Design review of an antibody Fv against DNA-binding protein HU

The starting design was an antibody Fv that sat against a helical face and neighbouring strands of DNA-binding protein HU from Bacillota, mostly through its VL loops. All structures and binding effects described here were computed predictions, not measurements.

Target sequence: MNKKELVEIVSVKHDLTKKEADILVDTVFDTMIETMMNGEKVLISGFGTFKVNERKARKGVSPKTKEAILIPESRTITFKPSNKLKDAMN

Starting design: VH: EVQLVQSGAEVKKPGSSVKVSCKASGGSFRNSAISWVRQAPGQGLEWMGVIILIEGYINYAQKFQGRVTITADESTSTAYMELSSLRSEDTAVYYCARVLLGGYFRMYWGQGTLVTVSS VL: NFMLTQPHSVSESPGKTVTISCTRSSGGSGVLNVQWYQQRPGSAPTTVIYENKRRPSGVPDRFSGSIDSSSNSASLTISGLKTEDEADYYCQSVQFSRMILVFGGGTKLTVL

Computed backbone of the complex, before any changes:
């Protein structure tokens, strides 16, 4: 399932135009993205938690060249399913 | 270090097309979101569209839909913006701007390309 | 879709502090992700603040950014103003689901 398909389901189930449903779906995901970009977790009860892990810039060694390099700051996102979601899948 | 180097200034006649290049260095080119932004004389910054190579995603601003084409060549690490059916109001400096995906939203700008549309 | 509104111009004396506002019209939860660009005449924009308050390497710490979720706004603050700070300043945010860049109209900073 992609975003377009999700929008179509929301449109049909809630008697919305595709444009109205598209705006609502965009708002949900944009809000989640903005929250995580600010370093805050997103917890959806019954679904799971998106956690943000930040790494500071640091000195390292290139695995390829073995020379000293600067490793830039970065972020990763991890998802932990809720117990309710895990139980539903079994 | 991330750098973006654009092609040189161009003078074009109304009704013609222009294609501006943007060569990127630093970081993975494929892991980039590259936007095109223009600025008419004395005016603000106007977003034209974006290409995200790793996702195969392209989005154009509605104002330019049907006239703008954004492409990229991974072998040369170069993005392109082509604007067709040029008018005098298309006279502007055209910028490419790049964000490396998977990190913070930190935008790097090309030096700009002046496109002058005159009869 | 949303718009970003900035004052057209601001001015202040060298050594003083100026704040440039950027207000988002609608469409958000109050969570903001705002970049700030400096553009000197005849030059390309350069990033002075990204993701609300982060400074790129080489940007002086007298440049700072903040957000106010209750007013759906962001601010760029420049302390210890120098004549070289005279430039146009743009705020920018992103509609991430479509990767649309939204720019404010720009603010001309005059240092007198």
């Amino acid at each position: 399932m992609n975003k377009k398909e999700l929008v179509e389901i929301v449109s049909v189930k809630h008697d919305l135009t595709k444009k109205e449903a598209d705006i609502l779906v965009d708002t949900v995901f944009d809000t989640m993205i903005e929250t995580m970009m600010n370093g805050e977790k997103v917890l959806i009860s019954g679904f799971g938690t998106f956690k943000v892990n930040e790494r500071k810039a640091r000195k390292g060694v290139s695995p390829k060249t073995k020379e000293a390099i600067l490793i830039p700051e970065s972020r990763t996102i991890t998802f932990k399913p809720s117990n309710k979601l895990k139980d539903a899948m079994n | 270090e991330v750098q973006l180097v654009q092609s040189g200034a161009e003078v074009k006649k109304p009704g013609s097309s222009v294609k501006v290049s943007c060569k990127a260095s630093g970081g993975s080119f494929r892991n980039s979101a590259i936007s095109w932004v223009r600025q008419a004389p004395g005016q603000g910054l106007e977003w034209m569209g974006v290409i995200i190579l790793i996702e195969g995603y392209i989005n154009y601003a509605q104002k330019f839909q049907g006239r703008v084409t954004i492409t990229a060549d991974e072998s040369t690490s170069t993005a392109y913006m082509e604007l067709s059916s040029l008018r005098s109001e298309d006279t502007a400096v055209y910028y490419c701007a790049r964000v490396l995906l998977g990190g913070y939203f930190r935008m790097y700008w090309g030096q700009g390309t002046l496109v002058t549309v005159s009869s | 879709n949303f718009m970003l509104t900035q004052p057209h111009s601001v001015s202040e004396s060298p050594g003083k502090t100026v704040t440039i506002s950027c207000t988002r019209s609608s469409g958000g939860s109050g969570v903001l992700n705002v970049q700030w660009y400096q553009q000197r005449p005849g030059s390309a924009p350069t990033t002075v603040i990204y993701e609300n308050k982060r400074r790129p390497s080489g940007v002086p710490d007298r440049f700072s950014g903040s957000i106010d979720s209750s007013s759906n706004s962001a601010s760029l603050t420049i302390s210890g103003l120098k004549t070289e700070d005279e430039a146009d300043y743009y705020c920018q945010s992103v509609q991430f689901s479509r990767m649309i860049l939204v720019f404010g109209g720009g603010t001309k900073l005059t240092v007198l």

Numbering is sequential along each chain, and binder residues are marked VH or VL. VL Phe96, Ser97 and Arg98 lay along the target helix from Asp22 to Met37, while VL Leu32 and Asn52 hydrogen-bonded to target Asn38. VH Tyr104, VL Glu51 and VL Arg54 met the target patch around Glu73 and Arg75. This design was the initial reference.

The first design put aspartate in place of VH Tyr104, which rested against target Glu73, Ser74 and Arg75. With it in the sequence, predicted affinity was lower. No reliable pose emerged; a short carboxylate probably could not reproduce the ring's packing.

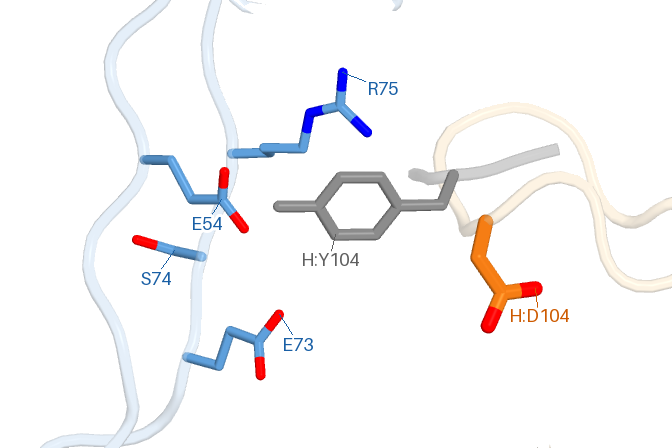
Aspartate in place of VH Tyr104 near target Glu73 and Arg75, with the old side chain gray, the new one orange and target residues blue. In every panel, a dashed line is a polar contact in that particular model; a bond that most other predictions lack is treated as absent in the text.

Next came threonine in place of VL Ser97, which hydrogen-bonded to target Asp26 and Asp30. In predicted binding this was an improvement, and it became the reference. Threonine kept those bonds and packed against target Phe29 and Asp30, suggesting that its extra methyl group found useful surface.

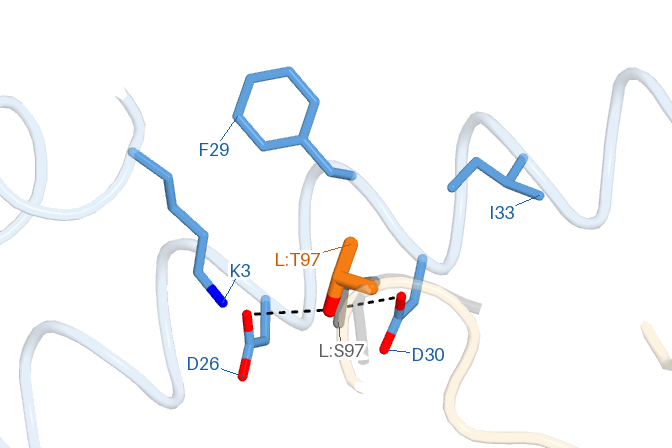
Threonine in place of VL Ser97, with target Asp26, Phe29 and Asp30.

One design combined tryptophan in place of VH Gly103, aspartate in place of VH Tyr104 and tyrosine in place of VL Arg54. Glycine had grazed target Arg75, tyrosine had covered target Glu73 and Arg75, and arginine had paired with target Glu54 and Glu73. The prediction: a far worse binder. It had no dependable pose, plausibly because ring packing and salt bridges went together.

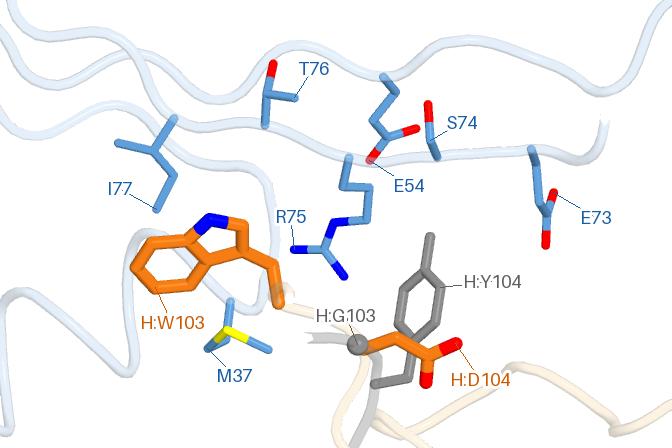
Tryptophan and aspartate in place of VH Gly103 and Tyr104, with target Glu54, Glu73 and Arg75.

Serine in place of VL Val31 removed a side chain lying against target Glu34 and Thr35. The calculation marked it as a likely setback. Serine touched target Asn38 instead, which in these surroundings apparently did not repay the lost packing.

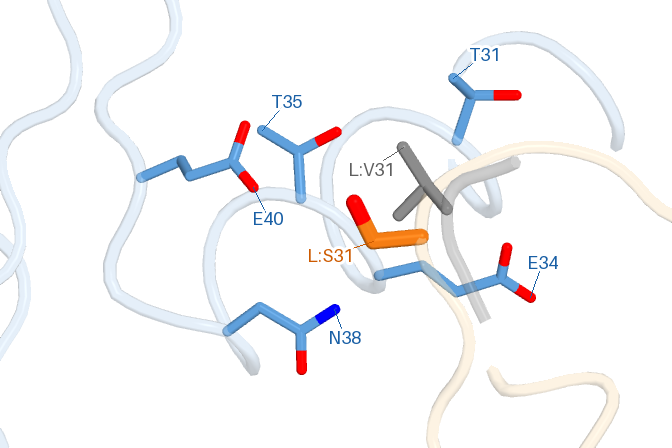
Serine in place of VL Val31, with target Glu34, Thr35 and Asn38.

Aspartates then went in place of VH Gly103 and VL Asn33, with histidine in place of VL Arg98. Glycine had brushed target Arg75, asparagine had brushed target Glu34 and Met37, and arginine had formed salt bridges with target Asp22 and Asp26. Computed affinity moved sharply downward. The binder could not be placed reliably, perhaps because it had grown more negative against an acidic surface.

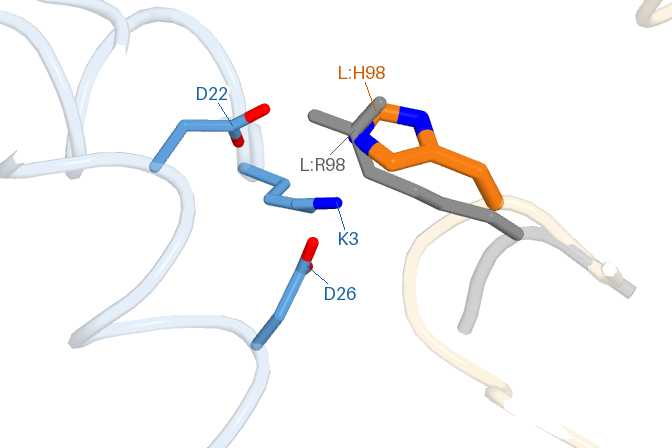
Histidine in place of VL Arg98, overlaid on the reference pose with target Lys3, Asp22 and Asp26.

Lysine in place of VL Arg98 changed the same partner of target Asp22 and Asp26, close to target Lys3. Once it was in, predicted affinity was much higher, and this design became the reference. Both the salt bridges and the nearby like charge remained, so the contacts did not explain the gain.

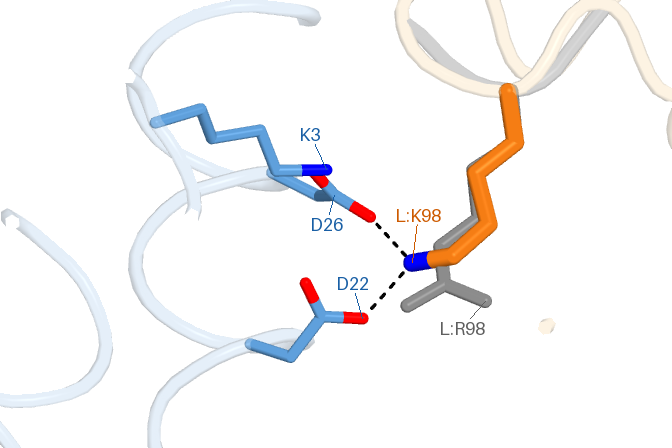
Lysine in place of VL Arg98, with target Lys3, Asp22 and Asp26.

Another design carried isoleucine in place of VH Tyr104, threonine in place of VL Glu51 and phenylalanine in place of VL Ser93. Besides packing, the reference's tyrosine hydrogen-bonded to target Glu54 and Ser74. Glutamate touched target Met37 and paired with target Arg75, and serine grazed target Glu34. In modelled binding this was a long step backward. No trustworthy pose resulted, possibly reflecting loss of both the ring and the salt bridge.

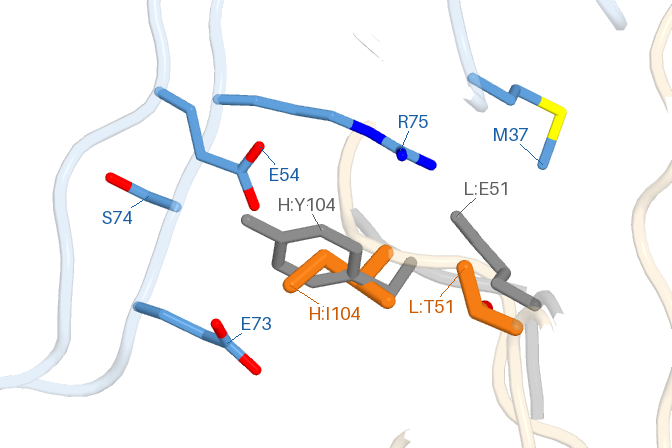
Isoleucine in place of VH Tyr104 and threonine in place of VL Glu51, overlaid on the reference pose with target Met37, Glu54 and Arg75.

Aspartate in place of VL Leu32, whose backbone bonded to target Asn38, came with glycine in place of VL Glu51 and arginine in place of VL Ser93, the neighbours of target Arg75 and Glu34 respectively. The computed result: a much worse binder. Its placement was uncertain. Losing the glutamate's salt bridge may have contributed, but no design isolated that change.

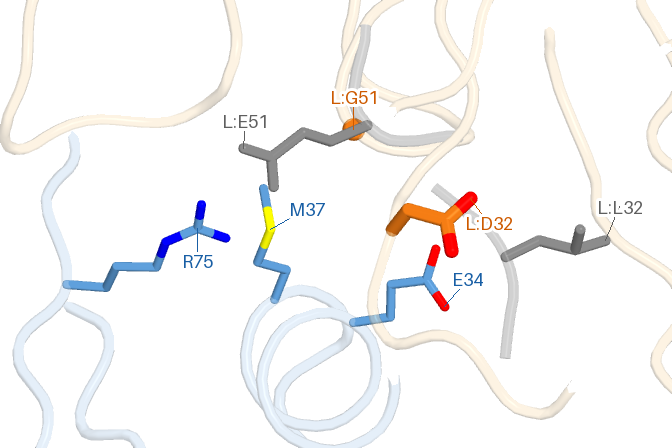
Aspartate and glycine in place of VL Leu32 and Glu51, overlaid on the reference pose with target Glu34, Met37 and Arg75.

Valine in place of VH Gly103, beside target Arg75, was joined by serine in place of VL Asn52, which bonded to target Asn38, and glutamate in place of VL Arg54, which paired with target Glu54 and Glu73. This was predicted to be a major setback. The pose shifted, none of the new residues held a steady contact, and packing was lost elsewhere. Charge reversal beside the target's glutamates was a plausible cause.

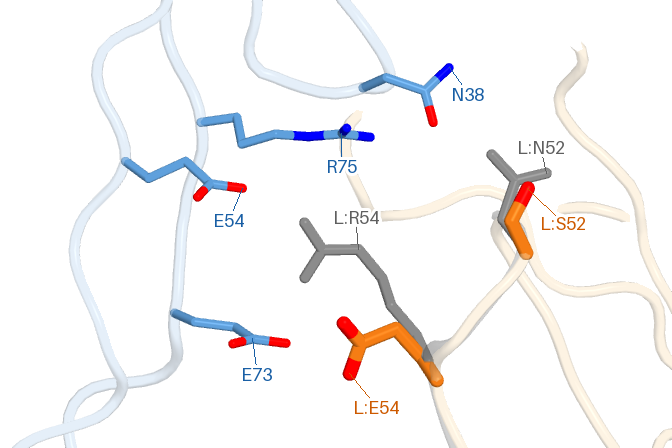
Serine and glutamate in place of VL Asn52 and Arg54, with target Asn38, Glu54 and Glu73.

Glutamine and asparagine went in place of VH Gly103 and Tyr104, both at target Arg75, with arginine in place of VL Lys98, the partner of target Asp22 and Asp26. Under these replacements, expected affinity fell steeply. Both new VH residues reached target Glu73 and arginine kept the salt bridges, but VL Arg54 lost its pairing with target Glu54. Giving up the ring and the lysine probably outweighed the new contacts.

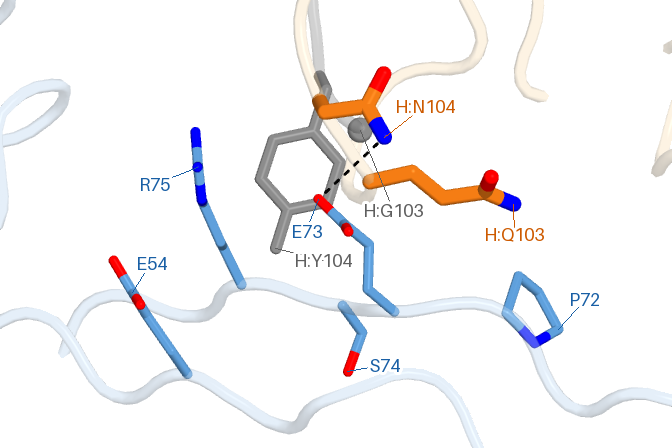
Glutamine and asparagine in place of VH Gly103 and Tyr104, with target Pro72, Glu73 and Arg75.

The next design had arginine in place of VH Tyr104, tyrosine in place of VL Val31 and asparagine in place of VL Thr97. The old residues had packed against target Glu73 through Arg75, Glu34, and Phe29 and Asp30, respectively. With these in the sequence, predicted affinity was far lower. No credible pose was found, leaving the cause unresolved, though the missing VH ring was again a suspect.

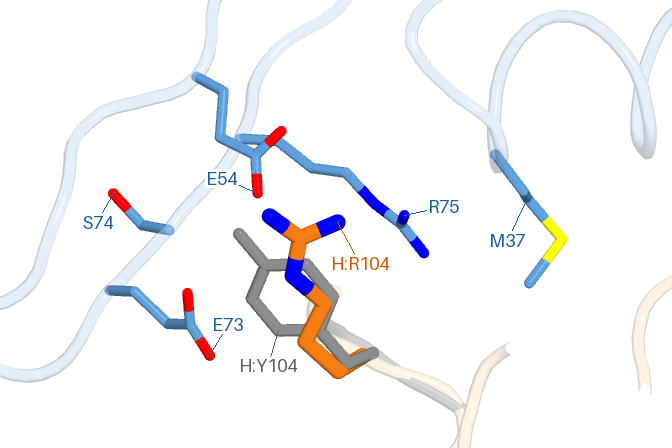
Arginine in place of VH Tyr104, overlaid on the reference pose with target Glu54, Glu73 and Arg75.

Phenylalanine in place of VL Asn33, which touched target Met37, accompanied leucine in place of VL Thr97, which bonded to target Asp26 and Asp30, and valine in place of VL Ile100, which had no lasting contact. In predicted binding this was neither a clear gain nor a clear loss, and the reference stayed. Phenylalanine covered target Glu34 and Met37, leucine lay against target Lys3, Asp26 and Phe29, and valine remained unengaged. Added packing may have offset the lost hydroxyl bonds.

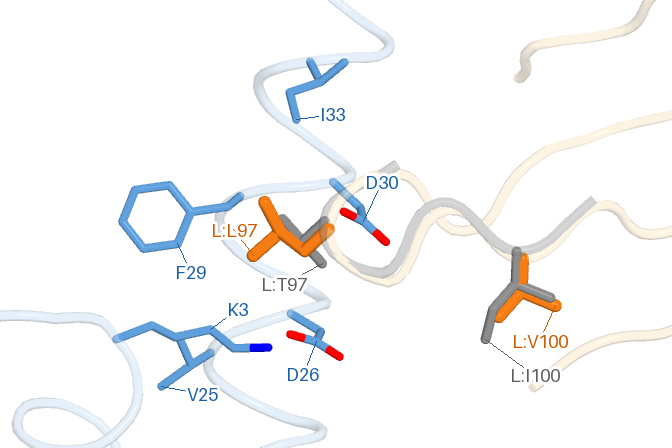
Leucine and valine in place of VL Thr97 and Ile100, with target Lys3, Asp26, Phe29 and Asp30.

Glycine in place of VH Tyr104 removed the side chain that bonded to target Glu54 and covered target Glu73 through Arg75. The prediction: a far weaker binder. Glycine only skimmed target Arg75, and VL Asn33 lost contact with target Met37, suggesting that the tyrosine also steadied the wider interface.

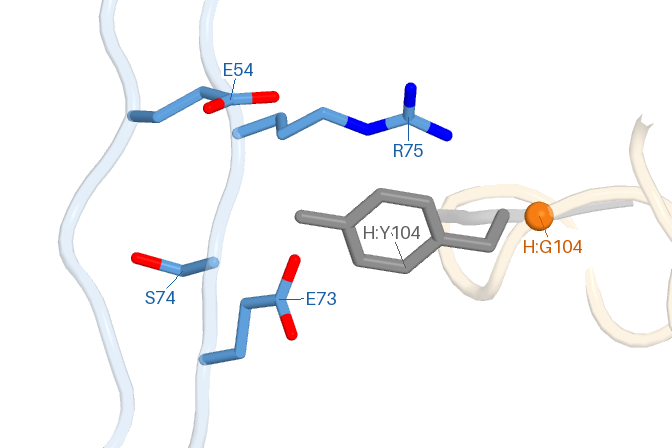
Glycine in place of VH Tyr104, with target Glu54, Glu73, Ser74 and Arg75.

Lysine in place of VL Gln95 altered a residue in faint contact with target Asp30. By the calculation it was likely a wash, and it was not kept. Lysine's contact was equally faint, so its charge apparently found no partner.

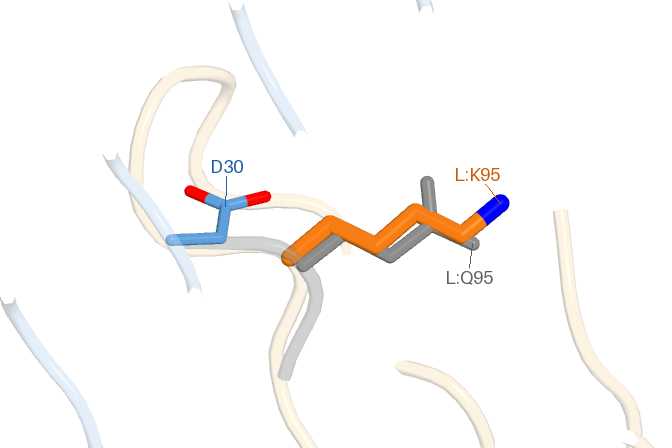
Lysine in place of VL Gln95, with target Asp30.

Serines in place of VL Val31 and Asn52 were combined with phenylalanine in place of VL Asn33; the old residues had contacted target Glu34, Asn38 and Met37, respectively. Modelled affinity moved upward, and this became the reference. VL Ser31 hydrogen-bonded to target Asn38 and Glu40, VL Ser52 kept the bond to target Asn38, and VL Phe33 covered target Glu34, Met37 and Asn38. VH Phe105 and VL Ile67 gained packing, while VH Tyr104 and VL Glu51 lost some. Since VL Ser31 alone had fared worse, its value probably depended on its neighbours, and no single replacement could be credited.

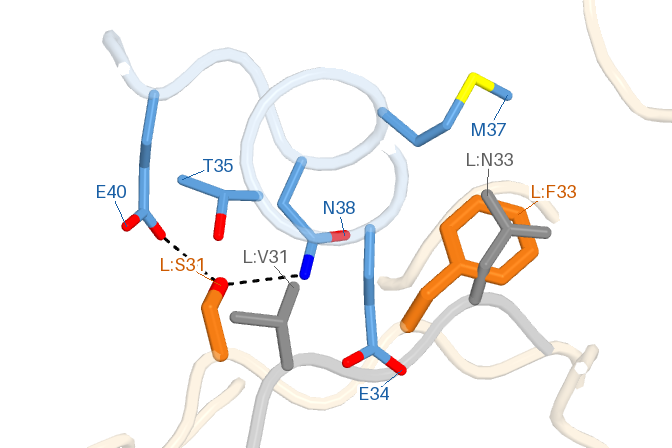
Serine and phenylalanine in place of VL Val31 and Asn33, with target Glu34, Met37, Asn38 and Glu40.

That design, carrying VL Ser31, Phe33, Ser52, Thr97 and Lys98, was the best overall. It was predicted to bind far better than the start, with a confidently modelled interface.

Final design: VH: EVQLVQSGAEVKKPGSSVKVSCKASGGSFRNSAISWVRQAPGQGLEWMGVIILIEGYINYAQKFQGRVTITADESTSTAYMELSSLRSEDTAVYYCARVLLGGYFRMYWGQGTLVTVSS VL: NFMLTQPHSVSESPGKTVTISCTRSSGGSGSLFVQWYQQRPGSAPTTVIYESKRRPSGVPDRFSGSIDSSSNSASLTISGLKTEDEADYYCQSVQFTKMILVFGGGTKLTVL

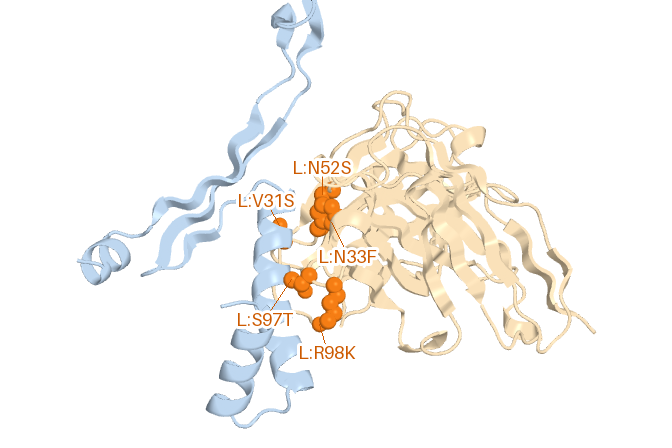
The whole final complex, with the target pale blue, the binder pale orange and side chains that differ from the start as orange spheres.

Along the target helix, the predictions favored VL Lys98 against target Asp22 and Asp26, and VL Thr97 for hydrogen bonding combined with packing on target Phe29. Aromatic VL Phe96 and Phe33 covered target Glu34 and Met37, the latter favored in combination with small hydroxyl side chains at VL 31 and 52 around target Asn38. At the strands, the predictions favored keeping VH Tyr104 and, on the weaker evidence of combined replacements, acidic VL Glu51 opposite target Arg75 and basic VL Arg54 opposite target Glu54 and Glu73. They argued against removing that tyrosine, breaking those charge pairs or adding negative charge beside the target's acidic patches.